A phenylalanine sits in a loop of the Streptomyces transcriptional regulator WhiB, forming a nonpolar patch with nearby proline, leucine and tryptophan side chains. Acidic residues border it. The starting design, an 81-residue minibinder, covered this site with two helices.

Target sequence: MDWRARGLCLTEDPDLFFPIGGFNSGPAAIQTDEAKAVCRHCPVTRQCLAWAVDAGPVEGIWGGTTEGERRALRRRAVRASRATESAA

Starting binder: SKFERMFERLIRSFLRLKKEAKKAVKKTDDPEEREAIREEYAKQIKNMVKWLKAMFPDLDEEDRELLEAALEFMEAEILSL

Predicted structure:
């Protein structure tokens, strides 16, 4: 709850975190890098990432990650959970 | 308040995106491409509003209604370019 108030993204214009044209274009790639840099300095980046991974598919850069990166994280978590269940 | 500051930033972001959308629409004569551009920019406005709601999960009714009215207005502006 209170972690949201400490987000450094609240010092930026919101469009920074929502690049137009996807990650295939040069300008969108530059914008993505800029947004990630803000997140790298953010004191609550871990909490932001955890929220975004748990929230399901959300657009934009959250916790220093793109949705594609978060999809990979979700797949990894599902595999780990199944591996634990199989070992039991 | 922090929400008021972020709402002002949302408006600034919208004006920037509207200017970009106008420019992008002018670069093509194809009506289908023009509509696709409008829809892409309108989607990003919707994404910014979703982000604000996520960062301020306990907005009172007045602020929530303000944000919904702003989204409606901004989407209409983009889609009419």

All structures and binding effects described here were computed, and none was measured. Each variant was compared with the parent, the best design up to that point, and every edit refers to the binder.

## Variant 1: W51Y

W51Y made the design far less likely to bind, by the model. The binder's tryptophan, in helix 2, had rested against target C9, L10, P14, F18 and W62, whereas the tyrosine variant could not be placed reliably. A single ring probably covered too little of this broad patch.

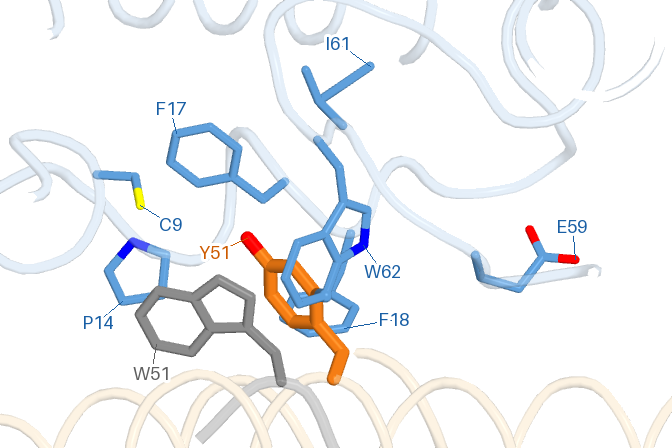
W51Y near target P14, F18 and W62, with the old side chain gray, the new one orange and target residues blue. In every panel, a dashed line is a polar contact in that particular model; the discussion ignores those that don't recur across predictions.

## Variant 2: P57D

The loop edit P57D was expected to hurt. Proline had touched target R4. Aspartate added a salt bridge there but also approached the negative charge of target D2. That repulsion, or the loss of proline's rigidity, may have outweighed both the bridge and new polar contacts from binder K43 and N47 to target E59.

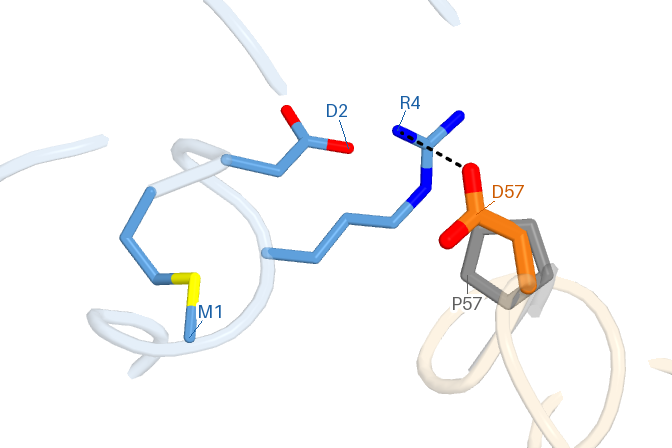
P57D beside target M1, D2 and R4.

## Variant 3: K2R and L17I

Together, K2R and L17I left predicted affinity about the same. In helix 1, arginine touched target A5 without making lysine's hydrogen bond to its backbone, while isoleucine kept leucine's contact with target D15. Both preserved the side chain's general character, and neither was retained.

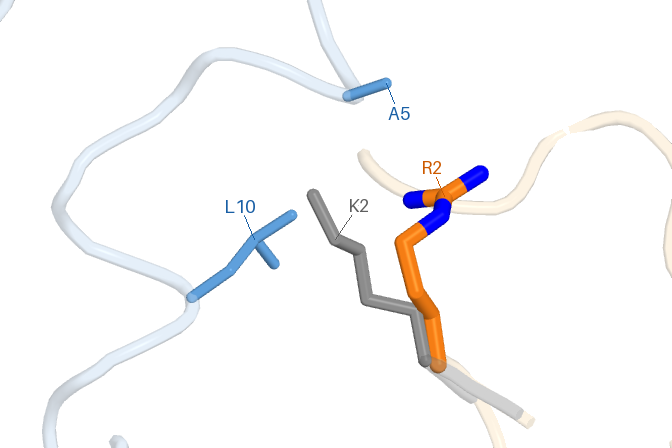
K2R near target A5 and L10.

## Variant 4: S13Q and A54V

Pairing S13Q with A54V was expected to reduce affinity sharply. Binder S13 had hydrogen-bonded to the side chain and backbone of target D15, and binder A54 had met target W51 and W62. No dependable complex emerged. Both edits added bulk, so crowding was plausible, but this variant could not separate their effects.

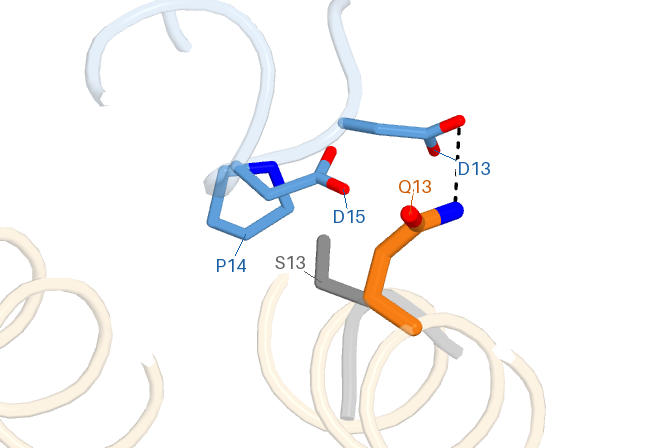
S13Q beside target D13, P14 and D15.

## Variant 5: R12K

By the model, R12K made little difference. Arginine in helix 1 had formed a salt bridge with target D13, and lysine stayed in contact without it. Keeping a positive charge near the acidic loop may have been enough. The parent was unchanged.

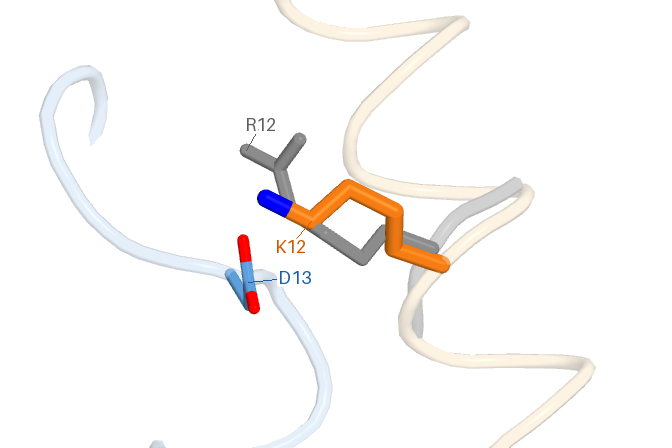
R12K next to target D13.

## Variant 6: E40D and Y41V

With E40D and Y41V, the design was less likely to bind, by the model. Both original helix 2 residues had touched target I20, and the glutamate had hydrogen-bonded to the backbone of target G21. The shorter pair lost that bond and position 41's contact with I20, while binder L17 left target D15. New contacts with target F23 apparently did not compensate.

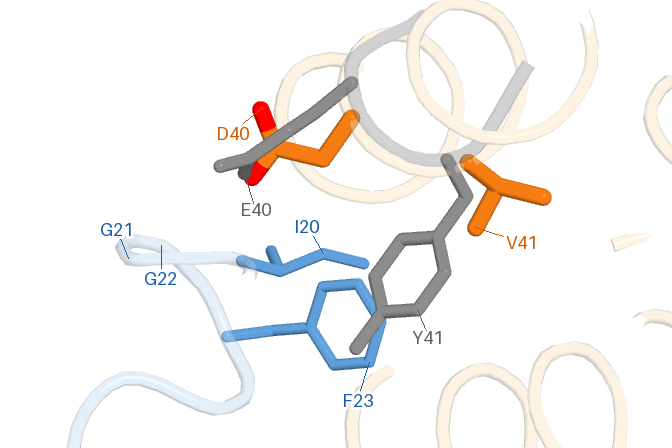
E40D and Y41V near target I20, G21 and F23.

## Variant 7: M6A and N47E

M6A with N47E was expected to hurt badly. Binder M6 had covered target L10 and P14, and binder N47 had lain against target F18 and E59. The variant had no trustworthy placement. Alanine may have left a nonpolar gap, and glutamate may have repelled E59, but neither edit was tested alone.

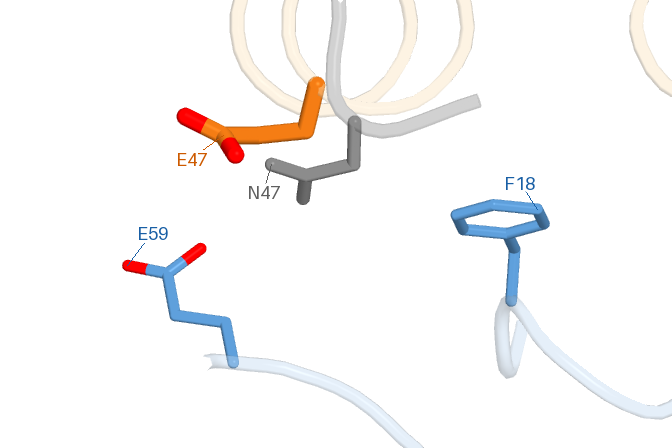
N47E beside target F18 and E59.

## Variant 8: Q44V and M48I

Q44V with M48I was expected to enhance affinity. Valine kept glutamine's contact with target I20 but gave up touching F18 and hydrogen-bonding to the backbone of F18 and P19. Isoleucine met target P14, D15 and F18, as methionine had. Binder S13 gained contact with target P14, while binder E40 lost its bond to target G21.

Compact nonpolar side chains may have fitted this loop better. Hydrogen bonds need not be a net gain, because polar groups must shed water to make them. This variant became the parent.

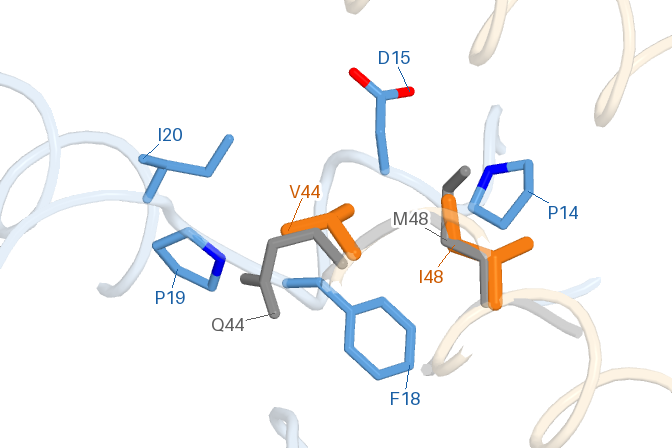
Q44V and M48I near target P14, D15, F18 and I20.

## Variant 9: E20Q and Y41R

Combining E20Q and Y41R was expected neither to help nor to hurt. Binder position 20 made no lasting target contact with either residue. Arginine replaced tyrosine against target I20, where its long hydrocarbon stem could plausibly stand in for the ring. The pair was not kept.

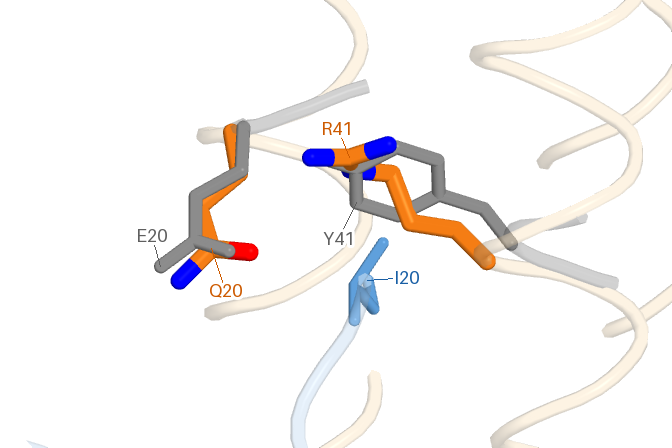
Y41R and E20Q, with target I20.

## Variant 10: R12K and I48M

R12K plus I48M left the design about as likely to bind, by the model. This time lysine preserved the salt bridge to target D13, and the restored methionine still met target P14, D15 and F18. This hinted that Q44V had mattered more in variant 8, although no variant isolated it. The parent kept R12 and I48.

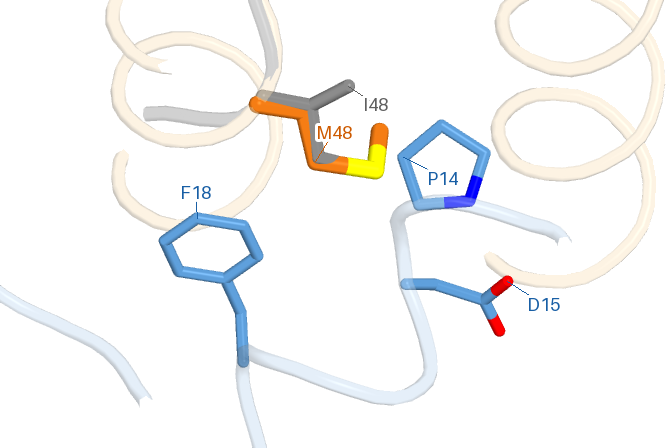
I48M beside target P14, D15 and F18.

## Variant 11: W51H

W51H was expected to reduce affinity greatly. Tryptophan had spanned the nonpolar patch around target P14, F18 and W62, and with histidine the model found no convincing arrangement. Like tyrosine, histidine is smaller and has a more polar character, suggesting that aromaticity alone was insufficient.

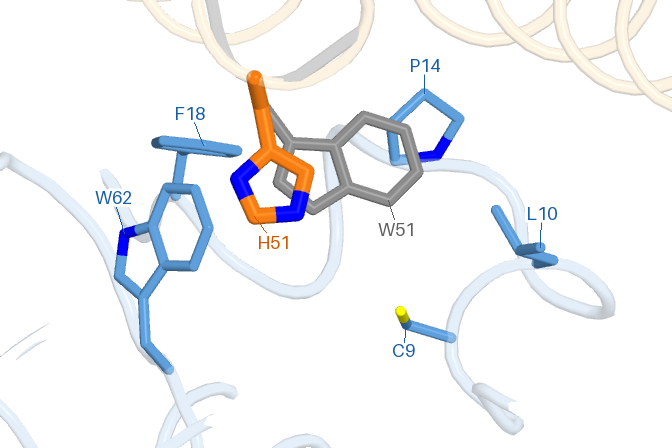
W51H laid onto the earlier design's pose, with target C9, L10, P14, F18 and W62.

## Variant 12: E40F

By the model, E40F made binding less likely. Glutamate and phenylalanine both touched target I20, so the contacts did not explain the decline. The large ring reached no additional target residue.

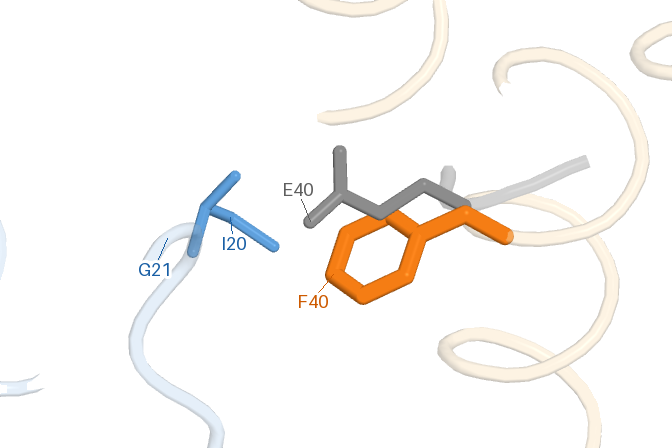
E40F near target I20 and G21.

## Variant 13: A24L and Y41H

Predicted affinity held roughly steady with A24L and Y41H. Neither residue at binder position 24 engaged the target consistently, and histidine took over tyrosine's contact with target I20. As with arginine, a side chain able to reach I20 seemed adequate. Neither edit went forward.

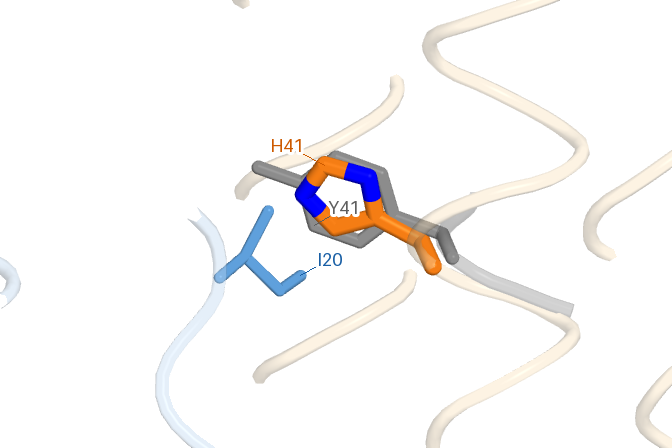
Y41H next to target I20.

## Variant 14: A54V

On its own, A54V was expected to help. Valine preserved alanine's backbone hydrogen bond to target R4 and its contacts with the target's W51 and W62. The partners were unchanged, but the extra methyl groups probably fitted more snugly against those rings. This pointed to S13Q as the likelier problem in variant 4, although that variant had a different parent. A54V was carried forward.

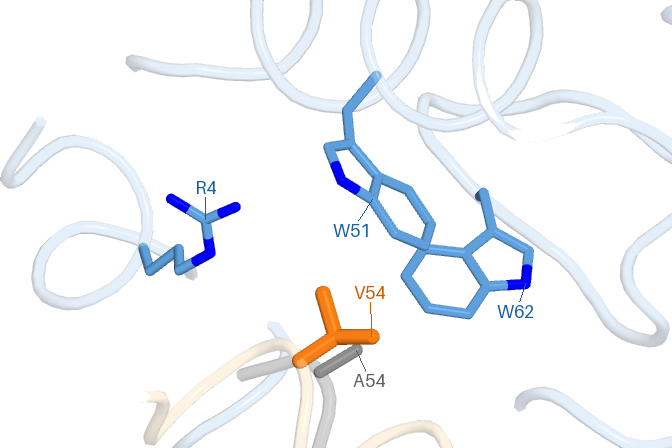
A54V beside target R4, W51 and W62.

## Variant 15: K23A and E35R

No real change in affinity was expected from K23A with E35R. Neither position, in helices 1 and 2 respectively, had a persistent target partner before or after, which probably explains why their charges mattered little. The parent stayed as it was.

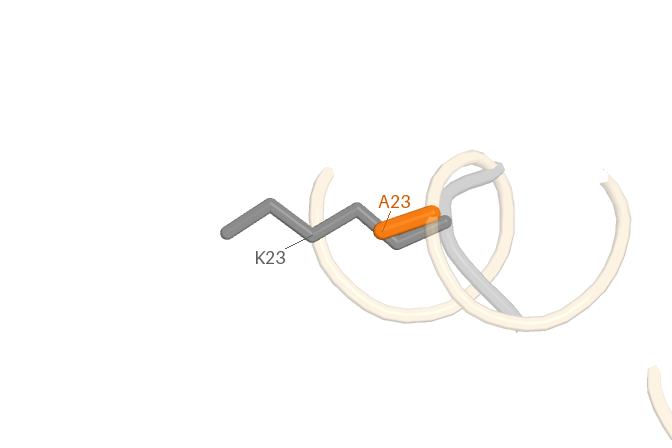
K23A, with no target residue close enough to be drawn.

## Variant 16: K2Y

K2Y was expected to reduce affinity. Lysine had hydrogen-bonded to the backbone of target A5, whereas tyrosine made no stable target contact. Arginine had lost that bond in variant 3 without an evident penalty, so positive charge or continued contact with A5 may have mattered more than the bond.

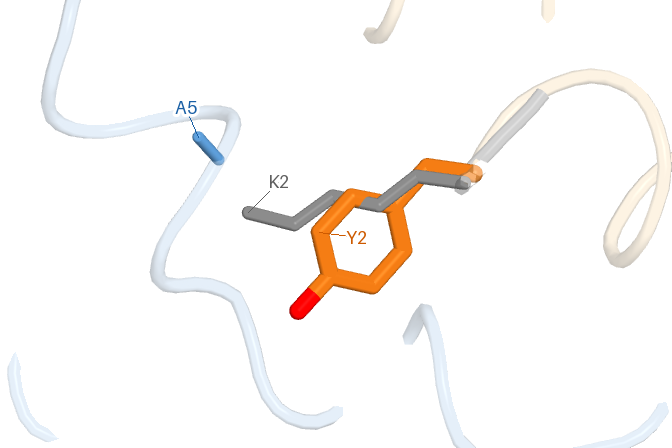
K2Y near target A5.

## The resulting design

The best design was variant 14, carrying Q44V, M48I and A54V. By the model, it was far more likely to bind than the starting design, and its interface was predicted with confidence.

Final binder: SKFERMFERLIRSFLRLKKEAKKAVKKTDDPEEREAIREEYAKVIKNIVKWLKVMFPDLDEEDRELLEAALEFMEAEILSL

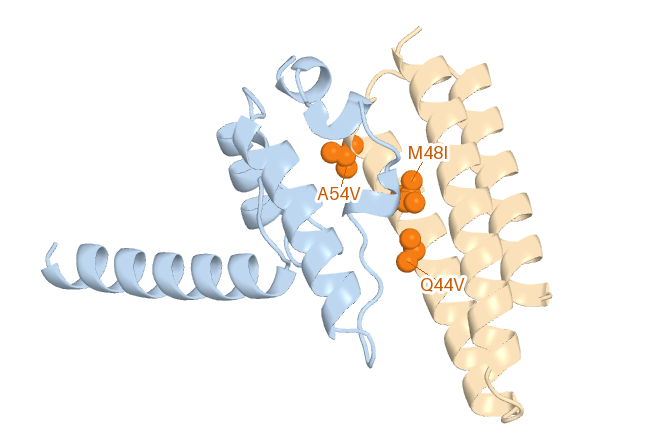
The final complex, with the target pale blue, the binder pale orange and side chains that differ from the start as orange spheres.

## What WhiB wants from a binder

The predictions favored a nonpolar face on helix 2, built around a tryptophan at binder position 51 against target C9, L10, P14, F18 and W62. Around it, they favored valine at 54 against the target's tryptophans, valine at 44 against target I20, and isoleucine or methionine at 48. Binder position 41 accepted tyrosine, histidine or arginine.

On helix 1, the favored design kept methionine at 6 over target L10 and P14. It met the acidic target residues D13 and D15 with positive side chains at 9, 12 and 16 and a small hydrogen-bonding serine at 13. Lysine or arginine suited binder position 2.

The predictions argued against smaller rings at binder position 51, phenylalanine at 40, tyrosine at 2 and aspartate at 57. With less certainty, since the edits came in pairs, they also disfavored enlarging residue 13, shortening 6, 40 or 41, and placing a negative charge at 47 beside target E59.